The target is an arrestin-like N-terminal domain-containing protein from a Micrarchaeota archaeon.

Target sequence (possibly a single domain): MVFGIGEGSMDLQLDRTDVKSGGRITGKLKLNLNKPKEAKGLYVRLMGERRVTRRGKKRKETVYNYVQQLGGEKTYESGEYTFELKVPEKTEVEKKMGEGMAGAVVGVAKTLGVLEPVRYYVKANLDVPMSLDISKTVEIAVL

Starting nanobody, numbered sequentially along the chain: QVQLVESGGGLVQPGRSLRLSCAASGYTLEDYKTAWYRQAPGKQRELVASIFINGSTDYADSVKGRFTISRDNGKNTVYLQMNSLKPEDTAVYYCNVDDNDYWGQGTQVTVSS

Predicted structure:
């Protein structure tokens, strides 16, 4: 394996980029390959991440991760895949942050140092041996 | 807290073995590709081994047959068993999850007579 540079790309077309908590996000994954490519699997996931500052350094914290397998180990060609991902219910902290409740924000911020809201992403990836995956990420809003 | 901790490095003679560990908190490693990389002084970081979500593995040609990557889901830990070590394996070894841009401090492996 030489560079980890993929010989393709993907497009991630969500039916909408906002969804109520506890709902579902749907869309299409378009795989654009220069030629057929062996891969270990094709996945789409909903991720929730929070940025935290600890001892002056920013870190990412995974809060939610729901993975759906769209395909197994095989040779892939260009094509489209539809998907549907379950969206989690917001935590009580997240609900209070969205409502602007100063008391809840102060309490959580003190515990974590600096609190930022959870950001949600839909990410798709094609797991290619000995290279970086062919992937795409789209941020969504969970209402 | 989310943290990746590499351990198990050391100074060994050629032909010996070491086992590296990548322990995670805040990640369920079973849900992600995990890979070992290494970086020797003055060189670019290079991919050594990967373990994919489905449990399959892949290796750089330079280590194939000598190194084995594995995952213990119960301990949320990924290992790199390094056998028949050679001086050219000398490097700082890093684990990486999901091709992200976060890197730990790594663990030093030195193979010398």
């Amino acid at each position: 394996m030489v560079f980890g540079i993929g010989e393709g790309s993907m497009d991630l077309q969500l039916d909408r980029t906002d969804v109520k908590s506890g709902g579902r996000i749907t869309g299409k994954l378009k795989l654009n390959l220069n030629k057929p490519k062996e891969a270990k699997g094709l996945y789409v996931r909903l991720m929730g991440e929070r940025r935290v500052t600890r001892r002056g350094k920013k870190r990412k914290e995974t809060v939610y991760n729901y993975v759906q397998q769209l395909g197994g180990e095989k040779t892939y060609e260009s094509g489209e895949y539809t998907f549907e991902l379950k969206v989690p219910e917001k935590t009580e902290v997240e609900k209070k942050m969205g409502e602007g409740m100063a008391g809840a924000v102060v309490g959580v911020a003190k515990t974590l140092g600096v609190l930022e809201p959870v950001r949600y992403y839909v990410k798709a990836n094609l797991d290619v041996p000995m290279s970086l995956d062919i992937s795409k990420t789209v941020e969504i809003a969970v209402l | 807290q989310v943290q990746l901790v590499e351990s198990g490095g050391g100074l060994v003679q050629p032909g010996r073995s070491l086992r590296l560990s990548c322990a995670a908190s805040g990640y369920t490693l079973e849900d992600y590709k995990t890979a070992w990389y290494r970086q020797a002084p003055g060189k670019q970081r290079e991919l050594v081994a990967s373990i994919f979500i489905n449990g399959s593995t892949d290796y750089a040609d330079s280590v194939k047959g000598r190194f084995t990557i594995s995952r213990d889901n119960g301990k949320n830990t990924v290992y790199l068993q390094m056998n028949s070590l050679k001086p050219e394996d000398t490097a700082v070894y890093y684990c990486n999850v999901d091709d992200n841009d976060y890197w730990g401090q790594g663990t030093q492996v030195t193979v010398s007579s």

All structures and binding outcomes here are computed predictions, not experimental measurements.

## Candidate 1

Q: What follows from changing the nanobody's CDR1, D to F at position 31 and K to P at position 33?

A: The candidate ranks lower. In the parent sequence, the D31 backbone hydrogen-bonds to target R45, and K33 forms a salt bridge with target D133. Proline cannot supply that charge, a plausible cost, but the variant cannot be placed reliably.

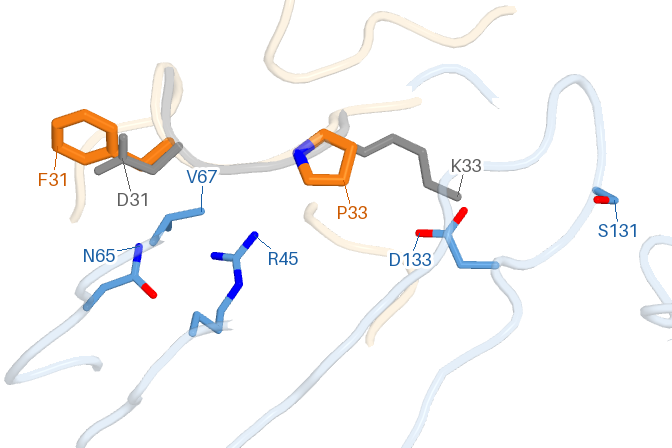
D to F at position 31 and K to P at position 33, overlaid on the parent pose near target R45 and D133, with old side chains gray, new ones orange and target residues blue. Each close-up shows one of several predicted models, with close polar atoms joined by dashes; some don't hold up in repeat predictions, and the text doesn't count them.

## Candidate 2

Q: How does the nanobody fare with Y to F at position 27, D to Y at position 31 and S to D at position 56?

A: It is a poorer predicted binder. Originally, Y27 only grazes target T62, and S56 in CDR2 grazes target K40 and E73. The new binding geometry is uncertain, leaving the decline unexplained.

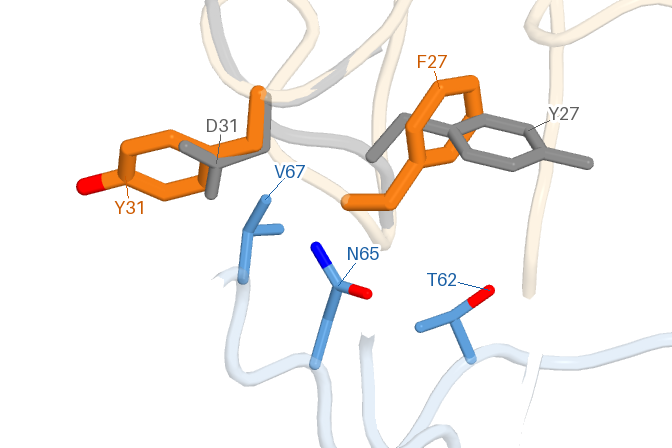
D to Y at position 31 and Y to F at position 27, overlaid on the parent pose beside target T62, N65 and V67.

## Candidate 3

Q: What about D to H at position 31 with T to Q at position 57?

A: The pair is expected to reduce affinity. D31 bonds through its backbone, which histidine retains, and T57 in CDR2 only brushes target K40. With no dependable model of the variant, the contacts offer no explanation.

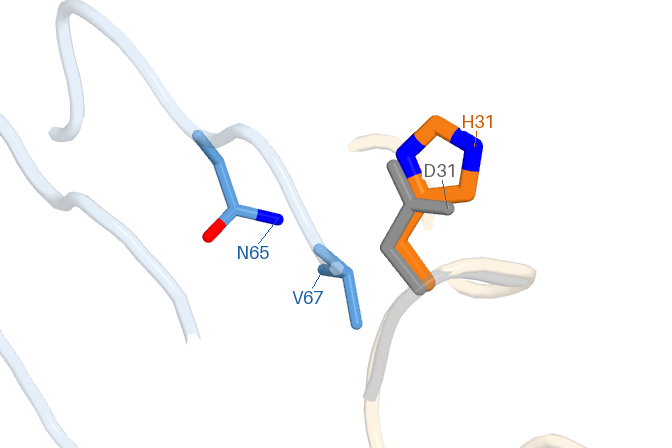
D to H at position 31, overlaid on the parent pose near target N65 and V67.

## Candidate 4

Q: Within CDR2, what do F to S at position 52 and S to P at position 56 do?

A: They are predicted to destabilize the complex. The F52 ring rests against target K40 and D127. Serine offers much less surface and proline restricts the backbone, so either could matter, though the variant's placement is uncertain.

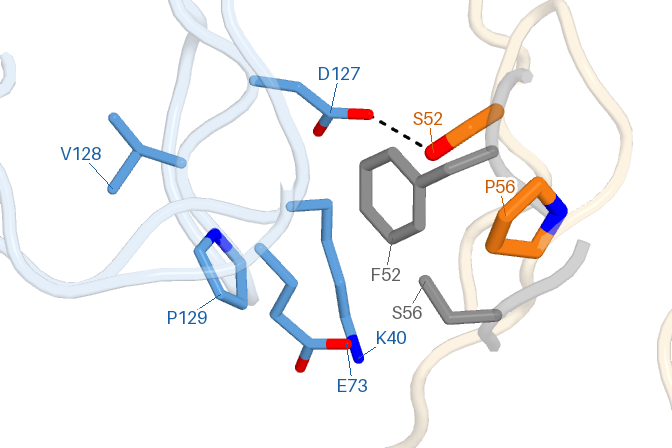
F to S at position 52 and S to P at position 56, with target K40, E73 and D127.

## Candidate 5

Q: Where do S to L at position 56 and D to Y at position 98 leave the design?

A: It ranks lower. D98 in CDR3 forms a salt bridge with target K123 that tyrosine cannot make, and leucine puts a hydrophobic group near charged target K40 and E73. Without a trustworthy pose, these remain possible causes only.

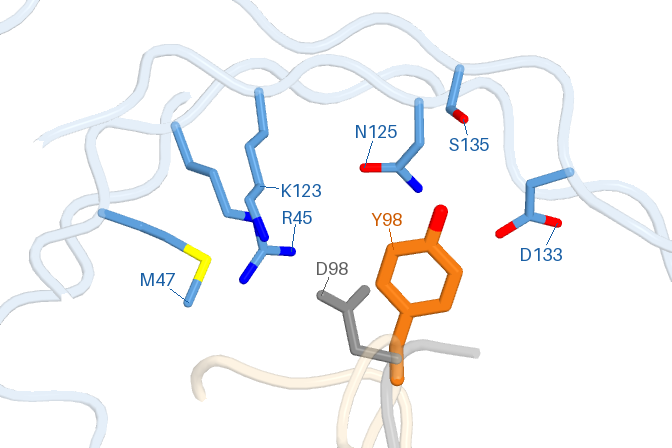
D to Y at position 98, near target K123, N125 and D133.

## Candidate 6

Q: What is the effect of Y to R at position 27 and N to D at position 54?

A: Predicted affinity falls. N54 in CDR2 hydrogen-bonds to the backbone of target K40. Aspartate lacks the amide donor and brings negative charge near target E73, which may be unfavorable, although the modelled arrangement is unreliable.

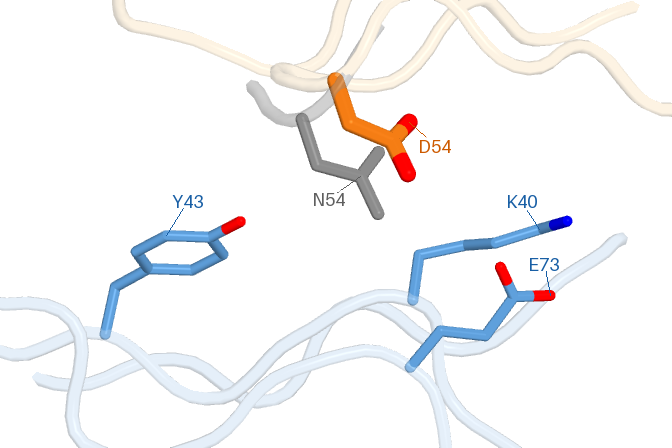
N to D at position 54, with target K40, Y43 and E73.

## Candidate 7

Q: How do Y to D at position 27 and F to H at position 52 affect the complex?

A: They are predicted to stabilize it greatly, and this becomes the parent sequence. D27 sits against target T62, which tyrosine only skimmed. H52 keeps the ring contact with target K40 and D127 and adds a hydrogen bond to D127, so a polar ring seems suited to this charged patch.

Elsewhere, nanobody K33 bonds to the backbone of target S131, and nanobody D58 trades a hydrogen bond to the target M130 backbone for a salt bridge with target K40. Neither substitution can take sole credit.

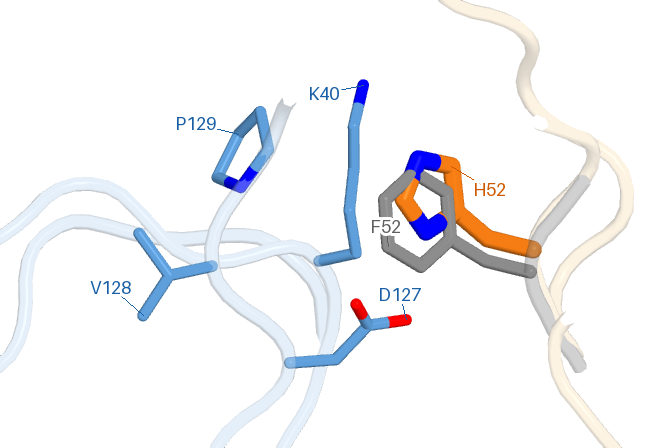
F to H at position 52, with target K40, D127, V128 and P129.

## Candidate 8

Q: What happens with D to F at position 31 and H to F at position 52?

A: The result is a poorer predicted binder. F31 keeps the backbone bond to target R45 and adds contact with target V67, while F52 extends to target V128 and P129. However, the hydrogen bond from position 52 to target D127 disappears, as does nanobody D58's salt bridge with target K40. The added nonpolar contact apparently does not compensate.

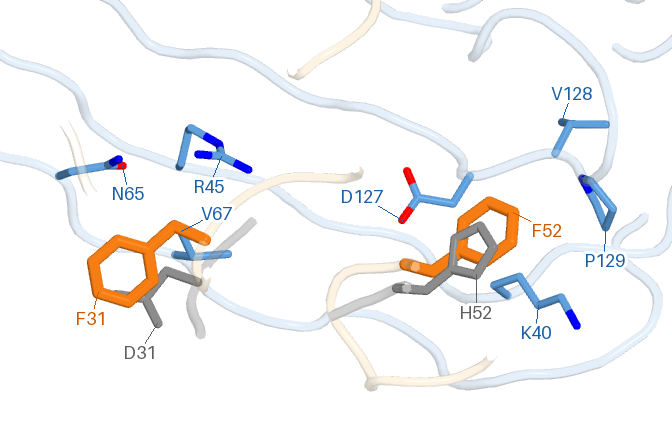
H to F at position 52 and D to F at position 31, with target K40, R45, V67 and D127.

## Candidate 9

Q: What comes of G to D at position 26, E to R at position 30 and S to D at position 50?

A: The trio is expected to enhance affinity and is carried forward. S50 in CDR2 had no lasting contact, whereas the longer D50 lies against target M130 and hydrogen-bonds to its backbone. Nanobody K33 gains contact with target D127 and a bond to the target V128 backbone, though nanobody D27 loosens from target T62.

In CDR1, position 26 still only brushes target T62, and position 30 has no persistent partner. D50 is therefore the likeliest contributor, but it is not tested alone.

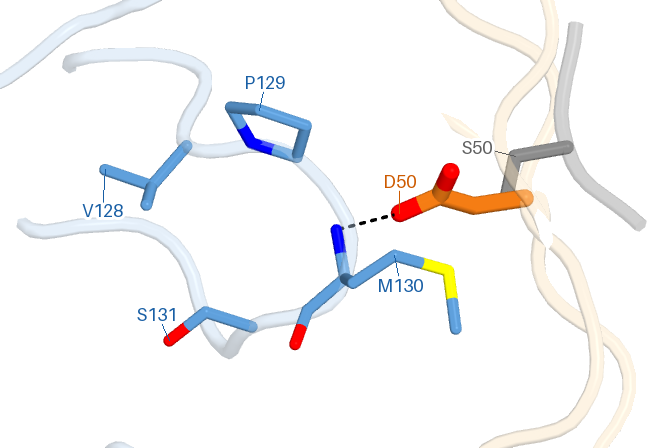
S to D at position 50, beside the target loop from V128 to S131.

## Candidate 10

Q: How do T to K at position 28 and D to N at position 99 compare with the parent sequence?

A: The candidate ranks higher and becomes the parent sequence. The substituted sites themselves lose contact. K28 in CDR1 gives up threonine's light touch on target T62 and N65. N99 in CDR3 loses contact with target L132 and a bond to the target D133 backbone, merely grazing target S135.

The benefit may be indirect: nanobody Q3 meets target R59, and nanobody D27 returns to target T62 and hydrogen-bonds to target N65. Nanobody D98's salt bridge with target K123 is lost, so it appears dispensable.

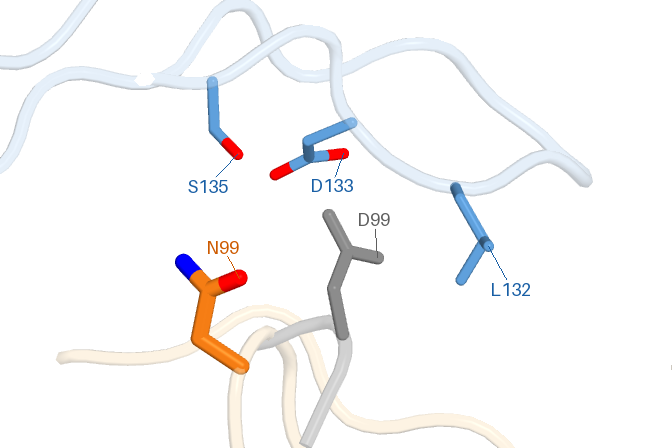
D to N at position 99, with target L132, D133 and S135.

## Candidate 11

Q: What do D to V at position 50, S to Q at position 56 and Y to I at position 59 achieve together?

A: They are predicted to destabilize the complex. Valine cannot make D50's hydrogen bond and only skims target M130, as position 59 does before and after. Q56 keeps serine's bond to target K40 and adds one to target E73, but nanobody N54 loses its own bond to E73. Nanobody D58 also loses its salt bridge with target K40 and contact with target P129. These losses probably outweigh the gain.

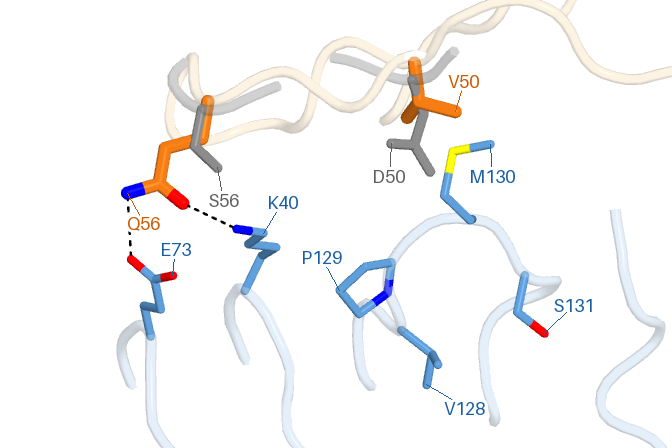
S to Q at position 56 and D to V at position 50, with target K40, E73 and M130.

## Candidate 12

Q: What if D to Y at position 27 and D to S at position 50 restore the starting residues?

A: Affinity is expected to drop sharply. Y27 loses the hydrogen bond to target N65 and most contact with target T62, while S50 no longer holds target M130. Nanobody Q1 also lets go of target K60 and T62. Nanobody D98 regains its salt bridge with target K123 without rescuing the design, suggesting that at least one of the replaced aspartates matters considerably.

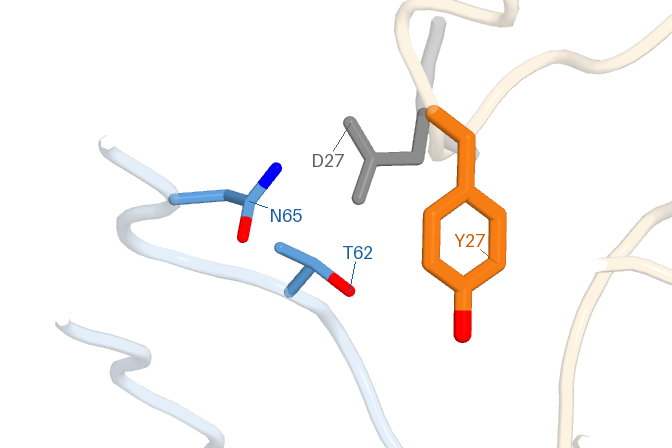
D to Y at position 27, with target T62 and N65.

## Candidate 13

Q: What results from D to N at position 27, D to Q at position 31 and I to W at position 53?

A: The nanobody ranks far lower. N27 bonds to target T62 instead of N65. Q31 bonds to target N65 but gives up target R45 and V67. W53 in CDR2 keeps isoleucine's contact with target Y43 and also reaches V67. Nanobody Q3 and Y102 both lose target R59, so lost acidic charge or added bulk may be shifting the interface.

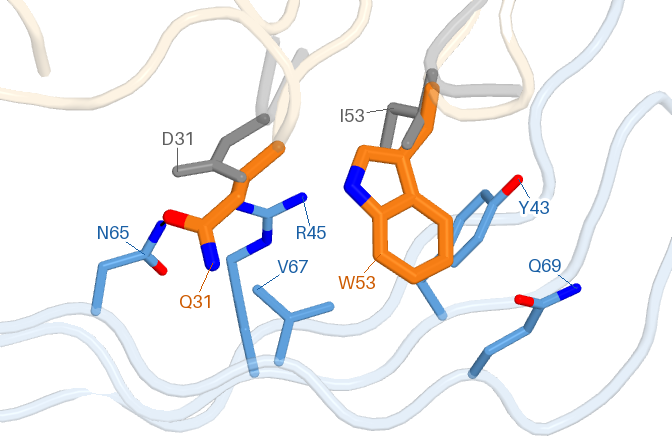
I to W at position 53 and D to Q at position 31, with target Y43, R45, N65 and V67.

## Candidate 14

Q: How does CDR2 respond to D to L at position 50 and H to N at position 52?

A: The design is a much poorer predicted binder. Leucine cannot reproduce D50's hydrogen bond to target M130, and asparagine lacks the ring that H52 lays against target K40, D127 and P129. Both are plausible costs, but no reliable pose emerges to confirm them.

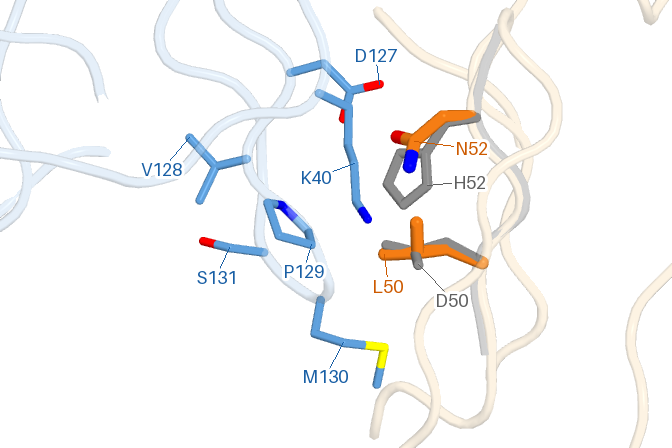
D to L at position 50 and H to N at position 52, overlaid on the parent pose near target K40, D127 and M130.

## Candidate 15

Q: What is predicted for K to S at position 33, D to I at position 58 and D to Y at position 101?

A: The complex is predicted to be strongly destabilized. In the parent sequence, K33 forms salt bridges with target D127 and D133 and bonds to the backbone of target V128 and S131. D58 pairs with target K40, while D101 in CDR3 only grazes target K60. Removing the charges at positions 33 and 58 is the likely cause, though the variant's geometry is unresolved.

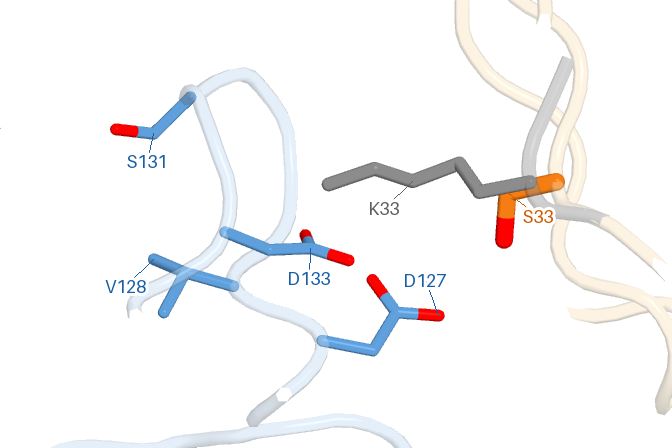
K to S at position 33, overlaid on the parent pose with target D127, V128, S131 and D133.

## The resulting design

Candidate 10 is the best overall, ranking far above the start with a confidently predicted interface. It carries D26, D27, K28, R30, D50, H52 and N99.

Final sequence: QVQLVESGGGLVQPGRSLRLSCAASDDKLRDYKTAWYRQAPGKQRELVADIHINGSTDYADSVKGRFTISRDNGKNTVYLQMNSLKPEDTAVYYCNVDNNDYWGQGTQVTVSS

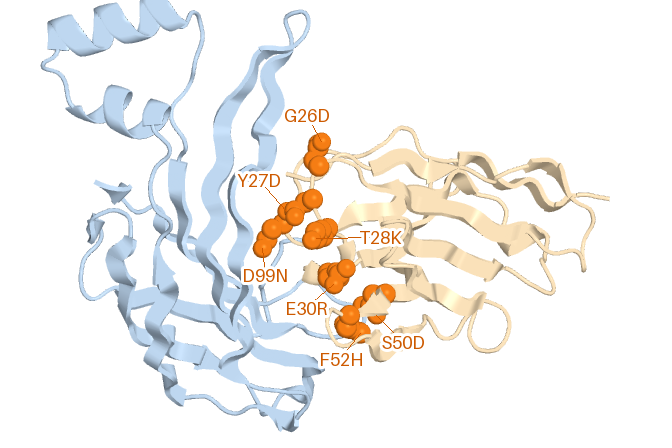
The final complex, with the target pale blue, the nanobody pale orange and side chains that differ from the start as orange spheres.

The predictions favor charged and polar partners for the target stretch from D127 to D133 and nearby K40. On the nanobody, these are a long, positive K33 reaching target D127 and D133, an acidic D50 bonding to the target M130 backbone, a polar ring at H52 beside target D127, and an acidic D58 facing target K40. Nanobody N54 and S56 add hydrogen bonds, while L47 and I53 provide hydrophobic contact with target M130 and Y43, respectively.

Along the target strand from R59 to V67, the models favor short acidic side chains in CDR1: D26 pairs with target R59 in the final complex, D27 meets target T62 and N65, and D31 lies against target V67. Nanobody Q1, Q3, Y32 and Y102 support this side.

Since substitutions always come in groups, individual preferences remain inferences. Even so, the predictions argue against neutralizing positions 33 and 58, putting hydrophobic residues at 50, removing the polar ring at 52, or placing bulky side chains at 27 and 31.